Antibody Fv variants against the bacterial UPF0235 protein RAS2_25690

Target sequence: MSASTPNPFSRCCLPTPQGVEIKVKVVPGASRSQIAGALGDALKVQVTAPPEKGKANEAVIALLAAKFQLPRSDISLIAGATSPRKTFLVRGISLEVIVSALASS

Starting Fv: VH: EVTLKESGPALVKPTQTLTLTCTFSGFSLSTPGVVVGWIRQPPGKALEWLANILWNDMKLYNPSLKNRLTISKDTSKNQVVLTMTNMDPVDTATYYCARLVKPFYGVWGQGTMVTVSS VL: DIQMTQSPSSLSASVGDRVTITCLASEDINDWLAWYQQKPGKAPKLLIYAASSLQSGVPSRFSGSGSGTDYTLTISSLQPEDFATYYCQQALSSPYTFGGGTKVEIK

The site on RAS2_25690 joins two stretches of its chain. One runs from helical Ser10 and Arg11 through strand residues Cys13, Leu14 and Pro15 to Pro17 in a loop and Val20 in a strand. The other runs from loop residues Gly92, Ile93 and Ser94 into a helix bearing Leu95, Glu96, Val97 and Ser100. Antibody residues are marked heavy or light and numbered sequentially along each chain. All structures and outcomes here come from computational prediction, and none is measured in an assay. Each step changes the incumbent, the best design so far, and is compared with it.

Step 1 is heavy L60S, in CDR-H2. The starting Fv cannot be placed reliably on the target, so heavy Leu60 has no contacts to describe. The variant ranks far higher and becomes the incumbent. Heavy Ser60 hydrogen-bonds to target Glu96, and a small hydroxyl probably suits that carboxylate better than a bulky hydrocarbon does.

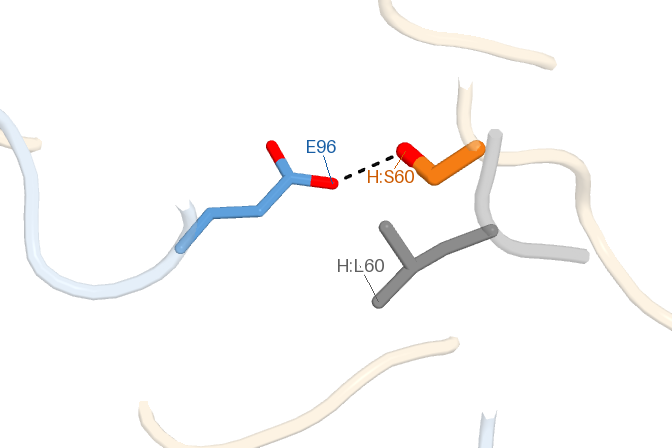
Heavy L60S beside target Glu96, with the old side chain in gray, the new one in orange and the target in blue. The close-ups each come from a single predicted structure, whose polar contacts are dashed; the discussion ignores those that don't recur across predictions.

Step 2 is heavy F104W + light A91Q. Heavy Phe104 in CDR-H3 has no consistent target contact, and light Ala91 in CDR-L3 only grazes target Leu95. The pair gives a better predicted binder and is kept. Neither new residue adds a contact, though light Asn30 now rests against target Leu14. The benefit may come indirectly through loop shape, and it cannot be assigned to either change.

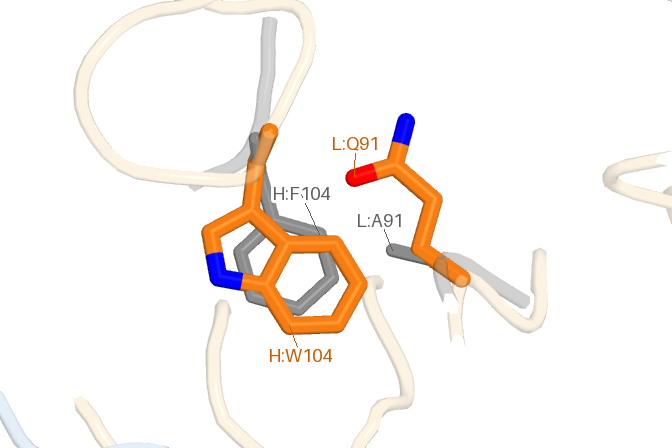
Heavy F104W and light A91Q, with no target residue near enough to draw.

Step 3 is light L92D, replacing a CDR-L3 leucine that lies against target Ser10. It ranks far lower and is dropped. The complex no longer has a dependable predicted arrangement. Aspartate likely gives up useful nonpolar packing and puts a charge where it is costly to shield from water.

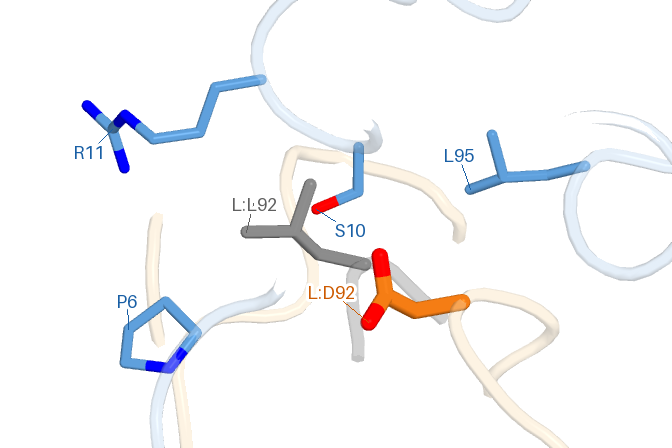
Light L92D with target Pro6, Ser10, Arg11 and Leu95.

Step 4 is heavy N52V + light Y96F. Heavy Asn52 in CDR-H2 and light Tyr96 in CDR-L3 each touch target Glu96 and hydrogen-bond to it. The result is a far poorer predicted binder, and the incumbent stays. Placement on the target becomes uncertain. Both changes remove a hydrogen-bond donor, which plausibly leaves the glutamate short of polar partners, although their separate costs are unknown.

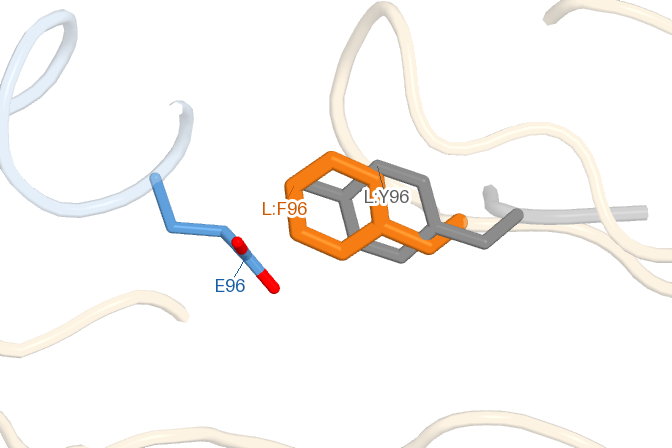
Light Y96F with target Glu96.

Step 5 is light N30S + light L92Y. Light Asn30 in CDR-L1 meets target Leu14, while light Leu92 meets target Ser10. The modelled interaction gets much weaker, and neither change is kept. Light Tyr92 still contacts target Ser10, but light Ser30 only brushes target Leu14 and Pro15. Target Arg11 also loses its salt bridge with light Glu27 and its hydrogen bond with the backbone of light Asp28, suggesting that one or both changes displace CDR-L1.

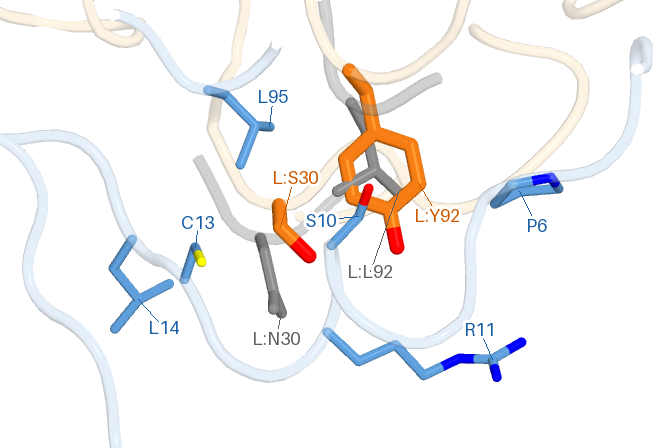
Light N30S and L92Y among target residues including Ser10, Arg11, Cys13 and Leu14.

Step 6 is heavy L54F + light N30S. Heavy Leu54 in CDR-H2 sits against target Glu96 and Val97, and light Asn30 against target Leu14. This pair ranks far worse and is set aside. Heavy Phe54 keeps the old contacts and reaches target Ser100, and light Ser30 hydrogen-bonds to target Arg11, so the contacts do not readily explain the drop. Light N30S is a suspect because it also appears in step 5, but neither step isolates it.

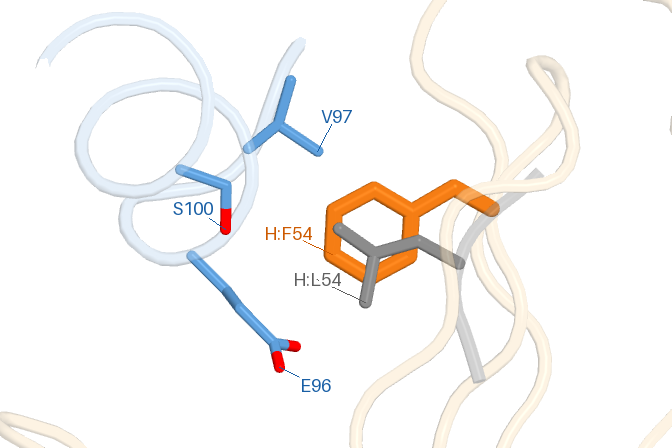
Heavy L54F with target Glu96, Val97 and Ser100.

Step 7 is light W32Y, in CDR-L1. The tryptophan hydrogen-bonds to the backbone of target Cys13 and nestles among target Cys13, Leu14, Pro15, Val20 and Leu95. With tyrosine the design ranks far lower, leaving the incumbent in place. No reliable binding geometry emerges. The smaller ring probably cannot both cover this nonpolar patch and position a donor as the indole does.

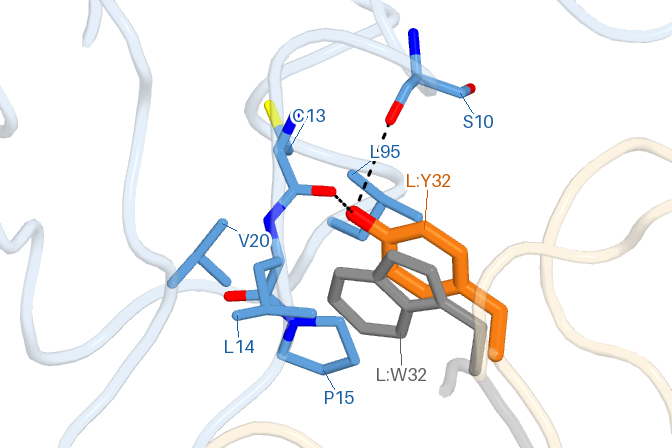
Light W32Y with target Ser10, Cys13, Leu14, Pro15, Val20 and Leu95.

Step 8 is heavy P103N, at a CDR-H3 proline that touches target Ser94. The modelled interaction gets stronger, and this variant takes over as incumbent. Heavy Asn103 retains that contact and adds a hydrogen bond to the backbone of target Leu95. Proline has no donor and a nonpolar side chain, so the new bond is a likely source of the gain.

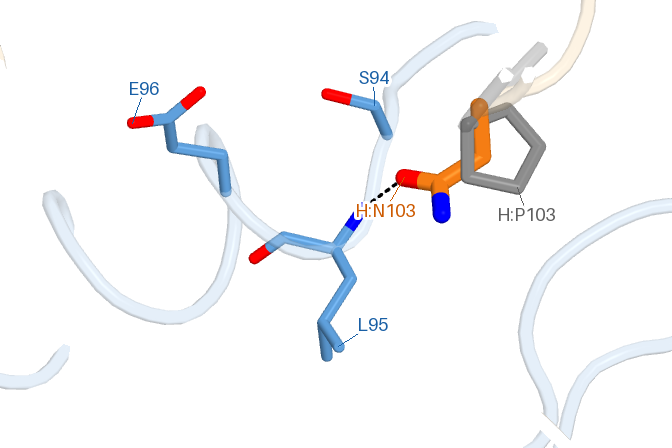
Heavy P103N with target Ser94, Leu95 and Glu96.

Step 9 is light A50I, in CDR-L2, where the alanine rests on target Pro15. The variant is a poorer predicted binder and is not kept. Light Ile50 spreads over target Pro15, Thr16 and Pro17, but other contacts go: heavy Trp104 with target Pro15, light Tyr49 with target Pro17, and the hydrogen bond from light Asn30 to the target Cys13 backbone. The added bulk seems to hold the surrounding residues off the surface.

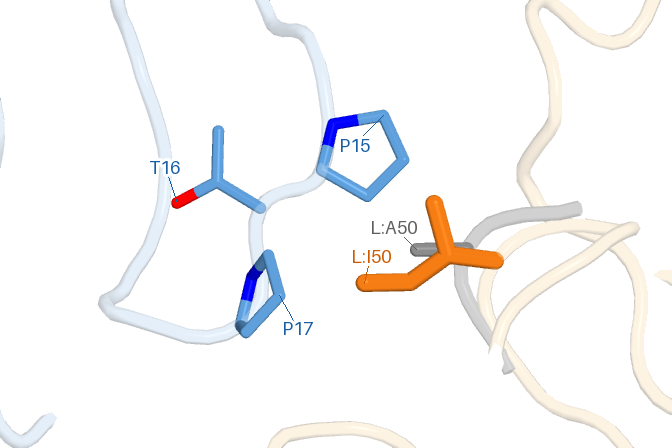
Light A50I with target Pro15, Thr16 and Pro17.

Step 10 is light L92K + light Y96L. In the incumbent, light Leu92 contacts target Ser10 and light Tyr96 leans on target Glu96. The pair ranks far worse and is discarded. The Fv has no well-defined position on the target. Lysine may be unwelcome near target Arg11, and leucine lacks the ring and hydroxyl of tyrosine, so either change could be responsible.

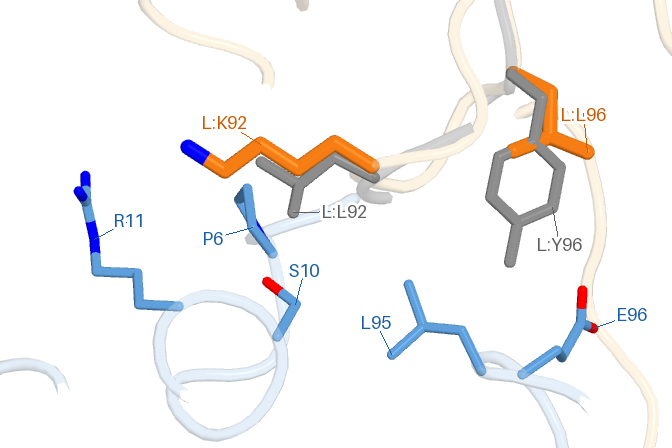
Light L92K and Y96L with target Pro6, Ser10, Arg11, Leu95 and Glu96.

Step 11 is heavy N52Y, at the asparagine that hydrogen-bonds to target Glu96. The modelled interaction becomes much weaker, so asparagine stays. Heavy Tyr52 touches the glutamate without bonding to it, and the hydrogen bond from heavy Ser60 disappears too. The large ring probably disrupts an arrangement that needs short polar side chains.

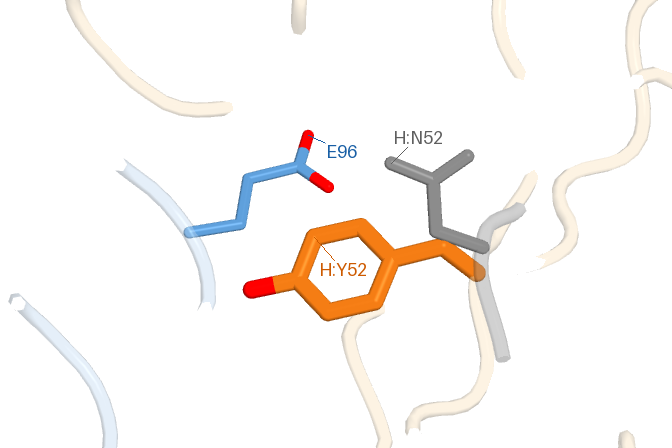
Heavy N52Y with target Glu96.

Step 12 is light L92T + light S93I, at CDR-L3 neighbours that contact target Ser10 and Pro6, respectively. The design ranks far lower and is dropped. Its predicted placement is too uncertain to yield contacts. Aspartate, tyrosine, lysine and threonine at light 92 all accompany large losses, which suggests a need for leucine's size and nonpolar shape, though only aspartate is tested alone.

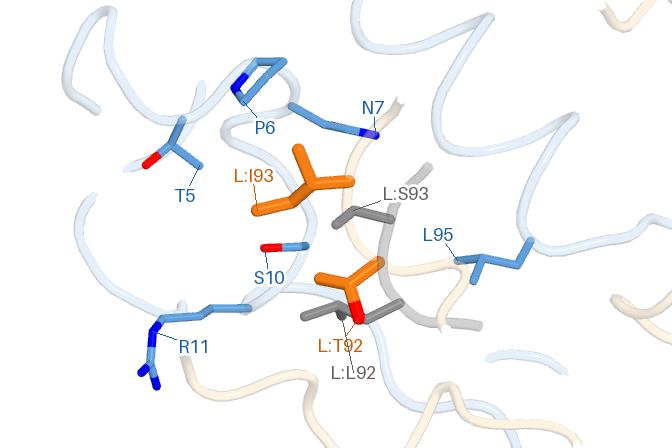
Light L92T and S93I among target residues including Pro6, Ser10 and Arg11.

Step 13 is heavy G33L, in CDR-H1, where the glycine makes only glancing contact with target Gly92 and Ile93. It ranks worse, and the incumbent stands. Heavy Leu33 packs against target Leu70 and Ile93, which does not account for the loss. The loop may depend on glycine's small size or backbone freedom.

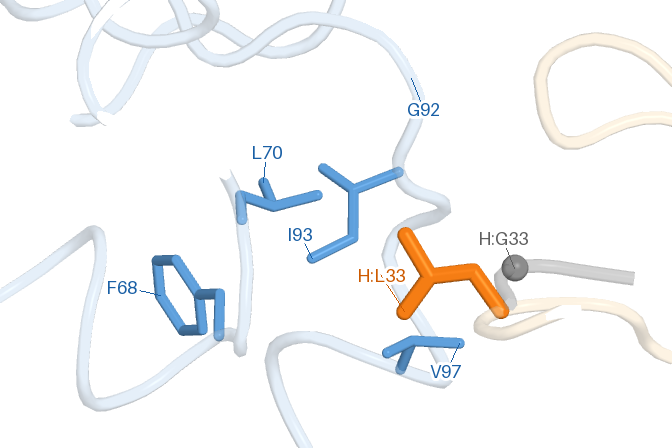
Heavy G33L with target Phe68, Leu70, Gly92, Ile93 and Val97.

Step 14 is light D31S, at a CDR-L1 aspartate lying against target Pro15. The ranking is about the same, and the change is not adopted. Light Ser31 makes the same contact, so the negative charge appears to matter little here.

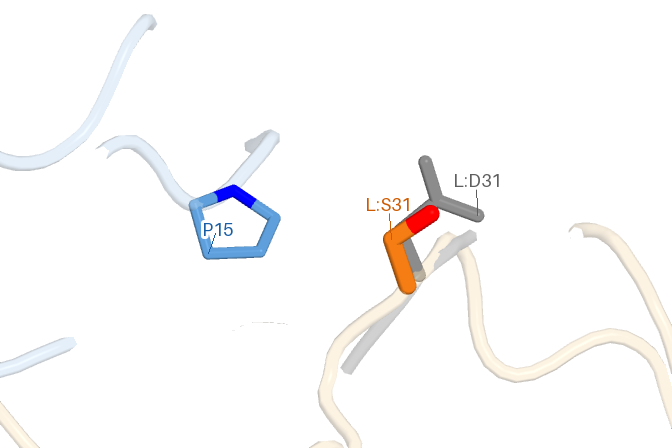
Light D31S with target Pro15.

Step 15 is light Y49I, at a framework tyrosine that rests on target Pro17. The variant is roughly level with the incumbent, which stays. Light Ile49 scarcely reaches the proline, suggesting that close packing at this spot contributes little.

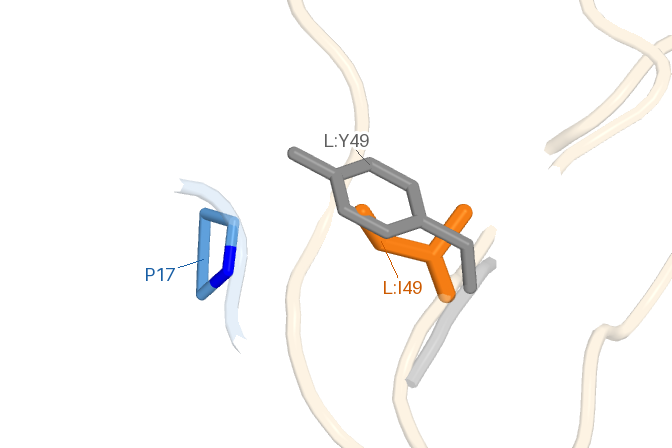
Light Y49I with target Pro17.

Step 16 is light D31Y + light S93T. Light Asp31 touches target Pro15, and light Ser93 touches target Pro6. The modelled interaction is essentially unchanged, and neither change carries forward. Light Tyr31 covers target Leu14 as well as Pro15, while light Thr93 only skims target Ser4 and Pro6. Both changes may be neutral, or a gain and a loss may cancel.

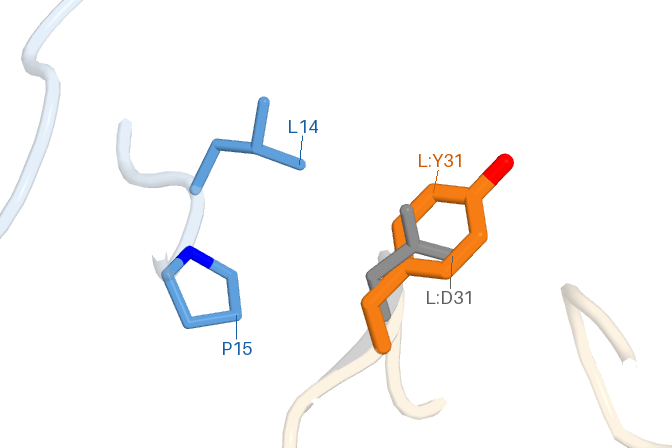
Light D31Y with target Leu14 and Pro15.

Step 17 is heavy W104F + light D31M. Heavy Trp104 and light Asp31 both lie against target Pro15. The pair ranks higher and becomes the incumbent. Heavy Phe104 keeps that contact, light Met31 spans target Leu14 and Pro15, and light Ser93 comes away from target Pro6. Flexible methionine may fit this nonpolar surface well, but tyrosine reaches the same residues in step 16 without a net gain, and the return to phenylalanine could also contribute.

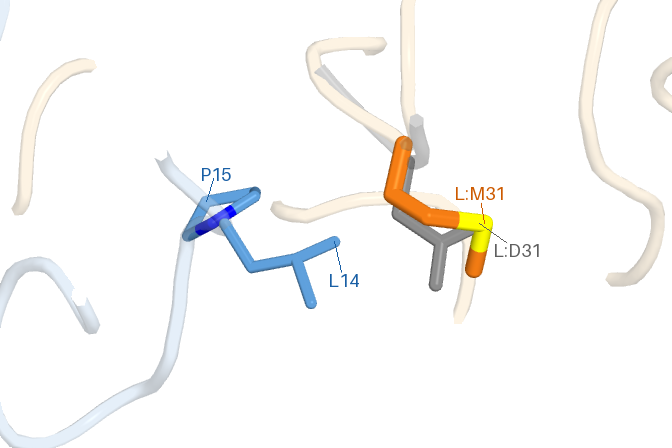
Light D31M with target Leu14 and Pro15.

The step 17 variant is the best of the series. It differs from the start by heavy L60S + heavy P103N + light D31M + light A91Q, ranks far higher, and has a confidently predicted interface.

Final Fv: VH: EVTLKESGPALVKPTQTLTLTCTFSGFSLSTPGVVVGWIRQPPGKALEWLANILWNDMKSYNPSLKNRLTISKDTSKNQVVLTMTNMDPVDTATYYCARLVKNFYGVWGQGTMVTVSS VL: DIQMTQSPSSLSASVGDRVTITCLASEDINMWLAWYQQKPGKAPKLLIYAASSLQSGVPSRFSGSGSGTDYTLTISSLQPEDFATYYCQQQLSSPYTFGGGTKVEIK

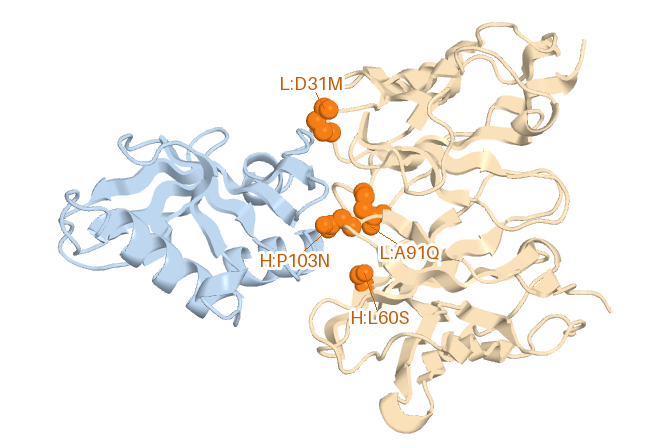
The whole final complex, with the target in pale blue, the Fv in pale orange and the side chains that differ from the start as orange spheres.

Against this target, the predictions favor short polar side chains around target Glu96: heavy Asn52 and Ser60 as hydrogen-bond donors, with light Tyr96 packed alongside. They also favor heavy Asn103, which reaches the backbone of target Leu95. Heavy Trp55 and Met58 cover the same helix, though neither is varied.

On the other stretch, they favor the large indole of light Trp32 over target Cys13 to Pro15 and light Leu92 against target Ser10. CDR-L1 is best left positioned so that light Asp28 pairs with target Arg11 and light Asn30 bonds to the target Cys13 backbone. Light 31 accepts varied side chains, with methionine in the best design beside an aromatic at heavy 104, and light 49 tolerates isoleucine. The predictions argue against stripping or crowding the donors around target Glu96, shrinking light Trp32, replacing light Leu92, and adding bulk at light Ala50 or heavy Gly33, even where the larger residue touches more of the target.